# Designing a minibinder for a DUF1579 protein

The target is a DUF1579 domain-containing protein from a Gammaproteobacteria bacterium.

Target sequence: MTIKRRGTTSALKRLAYAQLLAIGLSLTHAIHAAPASSAMSGFEPLIGGQWALGSTYQTYTWGPDRQSVFGESFVIQNGEKALGAKGLWYFDPASKTIKGVFVATNMPFTVLHYRSHFEAGTLISQVTSLNNLGTENHYQETIRVTQPDAYLWELTEADPSGNTMKAEFHRAP

Starting binder: MLDQKFIKVPLKNEDGKYLELFPFSVLLEVKEENGKITYRYQVQAFLKDKNGKTLDLVTAYIEVDENGKIKVLDIKKN

All structures and changes in binding described here are predictions, not measurements.

## The binder's N-terminus and the stretch around its P23 loop

The binder's loop residues L2 and Q4 make no lasting contact with the target. What does L2V+Q4F do?

Result: The variant ranks level with the starting design, which remains the incumbent, the best design so far. Neither new side chain settles against the target, which probably explains the tie.

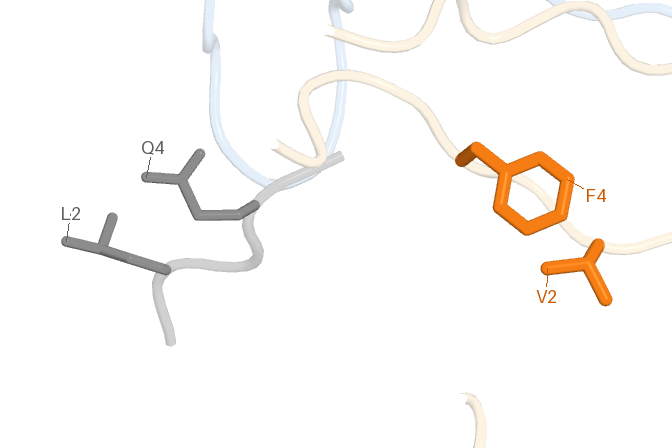
L2V+Q4F, with the old binder laid onto the new pose, old side chains gray and new ones orange; target residues, otherwise blue, are too distant to appear. In every panel, a dashed line is a polar contact in that particular model; only those that persist from model to model count as bonds in the text.

In the binder, loop residue F24 lies against the target's M107, P108, F109 and Y139, while V26 on strand 3 meets M107 and P108. How does F24M+V26L fare?

Result: The ranking hardly moves, and the incumbent stays. The pose shifts, with M24 keeping the same partners and L26 only grazing N106 and P108. This nonpolar patch seems able to accept a flexible chain in place of a ring.

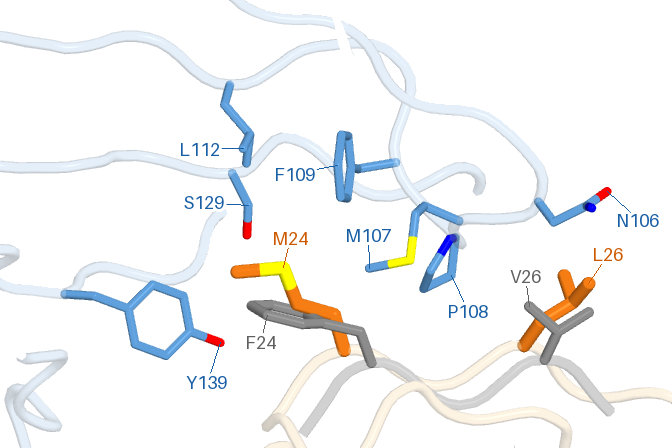
F24M+V26L beside target residues including N106, M107, P108, F109 and Y139.

The binder's loop residue K5 brushes the target's acidic E157 and D159. Does K5R make a difference?

Result: It ties with the incumbent and is not kept. R5 rests against E157 and forms a salt bridge with it, but such pairs may gain little over contact with water.

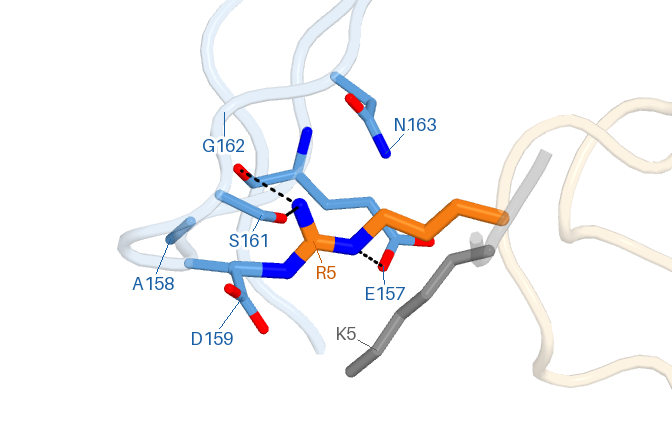
K5R with nearby target residues, including E157, D159 and N163.

L21, on binder strand 2, only just reaches the target's M165. What follows from L21K?

Result: The two designs rank about equally, so leucine stays. K21 has the same marginal contact, suggesting that a fully nonpolar side chain is unnecessary here.

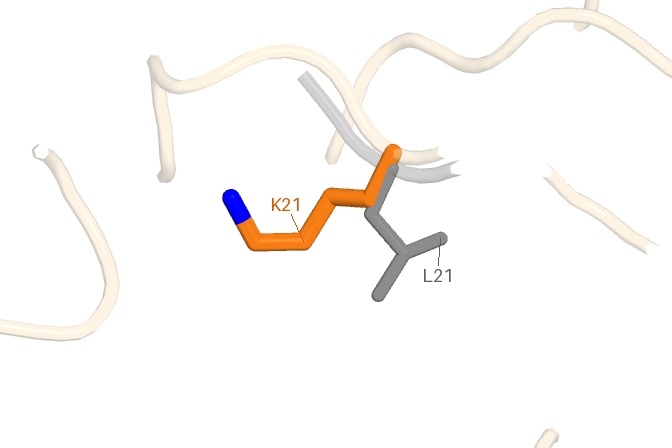
L21K, with no target residue near enough to draw.

The binder's D3 sits in a loop without a stable target partner. Does lengthening it with D3E matter?

Result: The ranking is essentially unchanged, and D3 is retained. Although the pose shifts, E3 carries the same charge and likewise finds no partner.

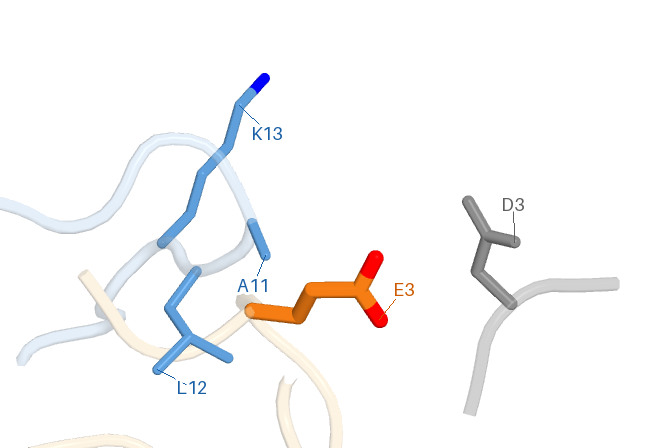
D3E, with the old binder laid onto the new pose and the target's A11, L12 and K13.

The binder's loop residue F6 nestles against the target's E157, N163, T164 and M165, and L21 skims M165. What happens with F6A+L21E?

Result: This variant underperforms in silico and is dropped. A6 loses steady contact, while E21 lies against M165. The pose shifts, and although some contacts form elsewhere, the binder's E20 and F22 leave M165, and F22 also leaves W153. Losing the ring could loosen this region, but the pair does not show which substitution is responsible.

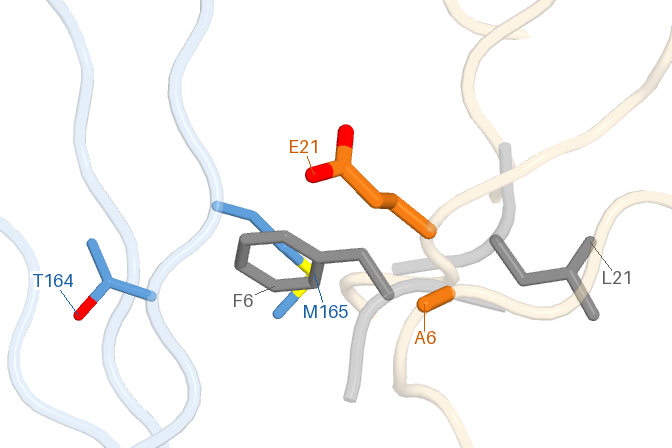
F6A+L21E near the target's T164 and M165, with the old binder laid onto the new pose.

What does L21E do alone, replacing the binder leucine that lightly touches the target's M165?

Result: It ranks worse and is discarded. No reliable pose emerges, so contacts cannot explain the loss. Since lysine is tolerated, the trouble may be negative charge specifically. The preceding loss therefore cannot be assigned to F6A alone.

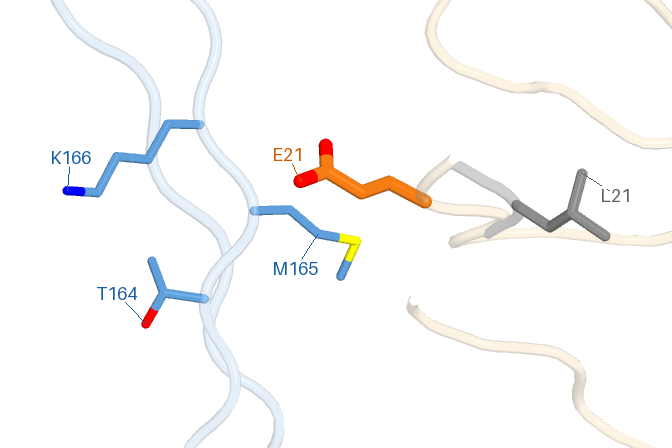
L21E with the target's T164, M165 and K166.

P23, in a binder loop, rests on the target's Y139. How does the longer, more flexible side chain of P23M perform?

Result: The variant ranks far worse, and proline stays. Its placement on the target is too uncertain to read contacts from. Proline restricts the backbone, so it plausibly holds the neighboring F22 and F24 in position.

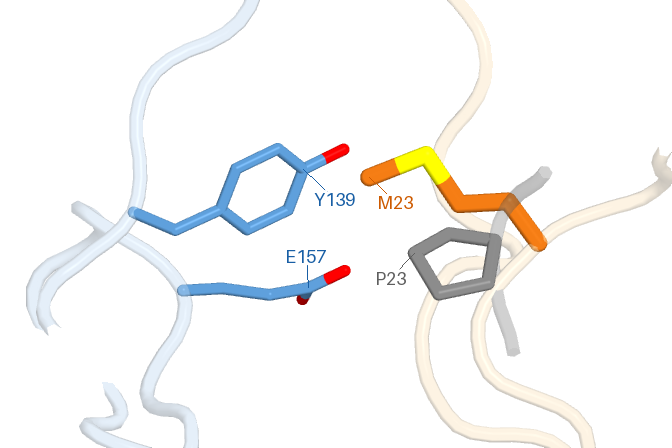
P23M laid onto the earlier design's pose, with the target's Y139 and E157.

In the same binder loop, F22 touches the target's W153 and M165, whereas Q4, near the N-terminus, has no steady partner. What comes of Q4I+F22L?

Result: The pair underperforms the incumbent in silico and is set aside. I4 finds no partner, and L22 keeps M165 but loses W153. Among other rearrangements, the binder's F24 leaves Y139. Leucine may be too small to reach the tryptophan, though F22L is not tested alone.

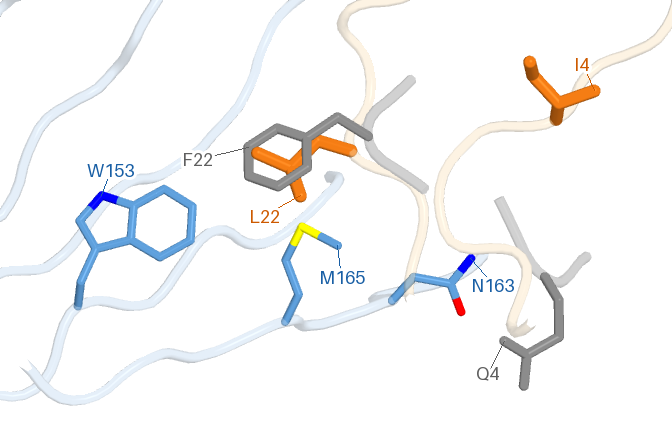
Q4I+F22L, with the target's W153, N163 and M165.

## The surfaces around the target's L53, N106 and V75

The binder's loop residue T54 contacts the target's L53 and A167 and hydrogen-bonds to the backbone of K166. What is the effect of T54A?

Result: It ranks better and becomes the incumbent. A54 still touches L53 and A167, although the hydrogen bond is gone and the binder's F46 no longer meets K166. A methyl group may suit these nonpolar neighbors better than a hydroxyl, whose hydrogen bond must repay the cost of shedding water.

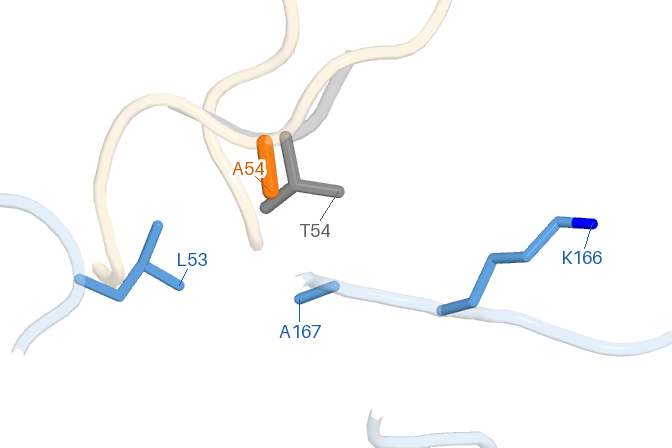
T54A beside the target's L53, K166 and A167.

The binder's V26 sits against the target's M107 and P108. What about V26T, which keeps the branched shape but adds a hydroxyl?

Result: It ranks alongside the incumbent and is not adopted. T26 only grazes those residues, and the binder's N78 loses contact with the target's V75. Close packing at position 26 appears to contribute little.

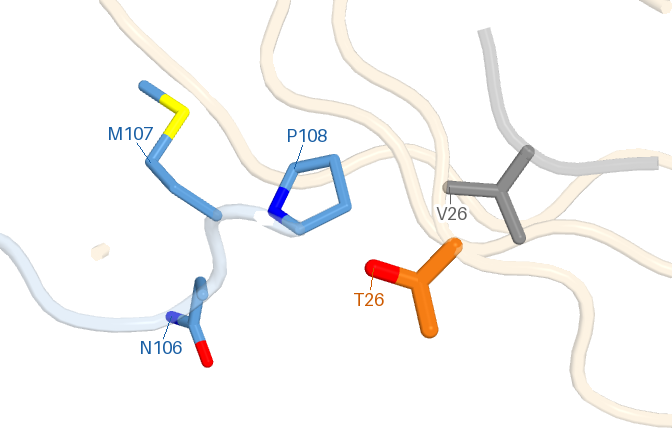
V26T with the target's N106, M107 and P108.

Q42, on binder strand 4, scarcely reaches the target's N106, and the binder's C-terminal N78 leans on V75. How does Q42M+N78M compare?

Result: The variant outperforms the incumbent in silico and replaces it, so both substitutions join T54A. M42 settles against N106, M78 spreads across T56, S73, F74 and V75, and the binder's K77 now meets S55. Flexible, nonpolar methionines probably cover these surfaces better than amides do, though their separate contributions are unknown.

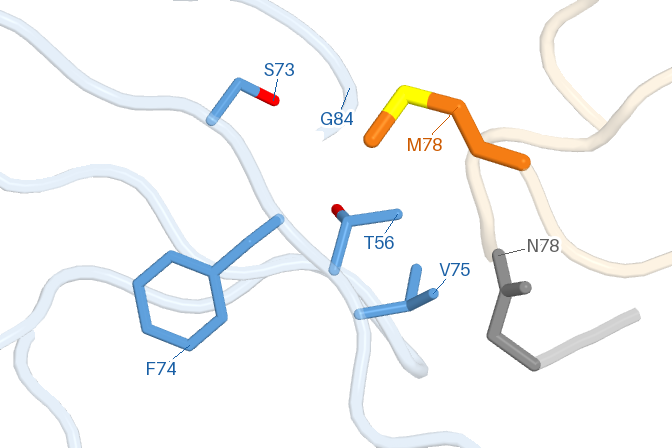
N78M, with the old binder laid onto the new pose, near the target's T56, S73, F74, V75 and G84.

The binder's V26 still contacts the target's M107 and P108, while K69 on strand 6 has no steady partner. Where does V26T+K69N land?

Result: It comes out about even, leaving the incumbent in place. T26 makes only glancing contact, N69 stays off the target, and the binder's F6 loses a backbone hydrogen bond to E157. Both substituted positions seem tolerant.

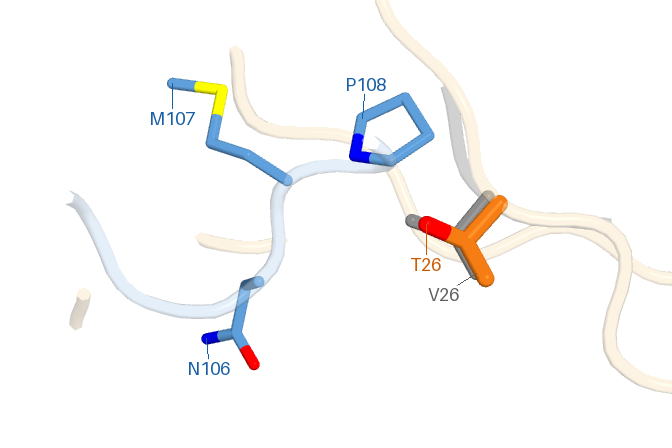
V26T near the target's N106, M107 and P108.

K48, on binder strand 4, hydrogen-bonds to the backbone of the target's K166. D56, on strand 5, touches the target's G54 and bonds to both the backbone and side chain of S55. What does the charge-preserving K48R+D56E do?

Result: Neither design clearly leads, so the incumbent holds. Both bonds to the target's backbone survive, as does the G54 contact, but E56 loses the bond to the S55 side chain. Elsewhere, the binder's T59 and K77 gain hydrogen bonds to N106 and S55, respectively, while F6 and M78 lose some contact. These changes may cancel out.

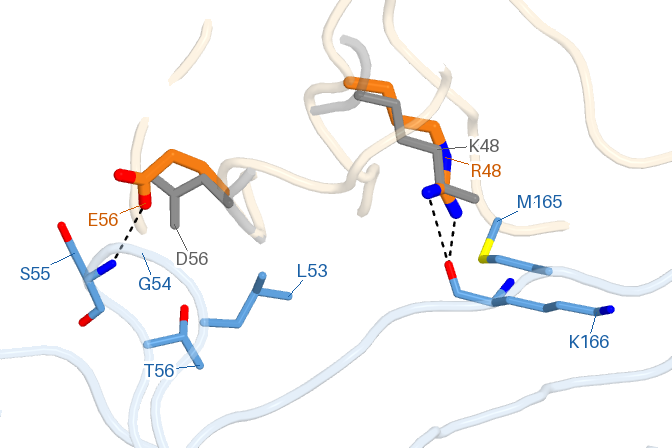
K48R+D56E with target residues including G54, S55 and K166.

Does V26T alone, replacing the binder valine against the target's M107 and P108, matter with M42 and M78 present?

Result: The ranking is much the same, and valine stays. T26 again touches both residues only lightly, supporting the inference that a snug fit here is optional.

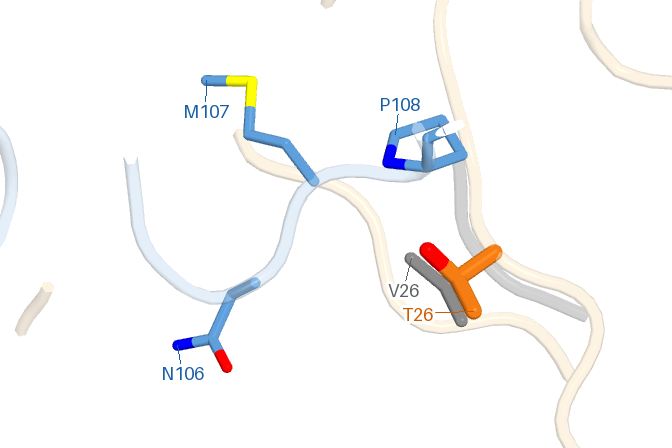
V26T alongside the target's N106, M107 and P108.

## The target strands bearing E157 and M165

In the incumbent, F6 lies against the target's L155, T156, E157, N163, T164 and M165 and makes a backbone hydrogen bond to E157. E20, on binder strand 2, also touches M165. How does F6M+E20R fare?

Result: It underperforms by a wide margin in silico and is rejected. M6 keeps all those contacts except T156, and R20 still meets M165. Farther away, some contacts form, but the binder's P23 leaves Y139, and F24 and V26 leave M107. The local contacts hardly explain so large a loss. Removing the ring, reversing the charge, or both may disturb how the P23 loop sits.

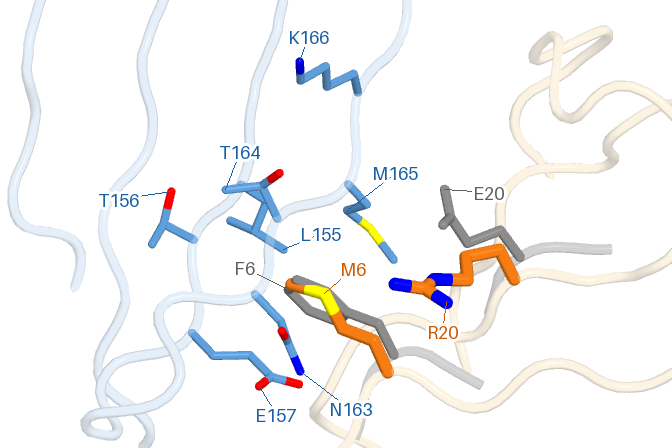
F6M+E20R with target residues including L155, T156, E157 and M165.

## The whole interface

The best design carries T54A+Q42M+N78M. It ranks far better than the start, and its interface is predicted with confidence.

Final binder: MLDQKFIKVPLKNEDGKYLELFPFSVLLEVKEENGKITYRYMVQAFLKDKNGKALDLVTAYIEVDENGKIKVLDIKKM

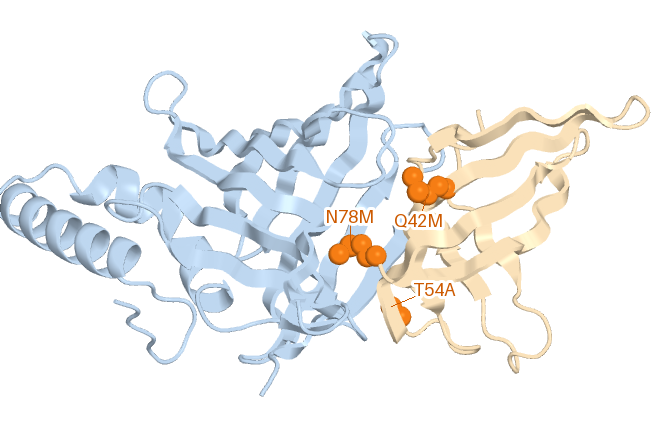
The final complex, with the target pale blue, the binder pale orange and side chains that differ from the start shown as orange spheres.

The predictions favor broad nonpolar coverage of this target. The binder's F6, F22 and F46 surround the target's M165, with F22 and F46 also reaching W153. Rings are the safer choice at positions 6 and 22, although that evidence comes from paired substitutions, and F46 is untested. The binder's P23 and F24 cover the target's Y139 and L155, with F24 extending to M107, P108 and F109. Proline is strongly preferred over methionine at 23, whereas 24 appears to accept methionine and 26 tolerates leucine or threonine.

Elsewhere, the predictions favor a small alanine at binder position 54, against the target's L53 and A167, and methionines together at 42 and 78, against N106 and the V75 patch. Binder positions 48 and 56 supply hydrogen bonds to the target's K166 and S55 and tolerate a joint swap that preserves their charges.

The substitutions to avoid are L21E, P23M and the pairs that remove the ring at 6 or 22, especially F6M+E20R. Changes confined to positions 2 through 5 bring no predicted gain in binding, even when they add a salt bridge.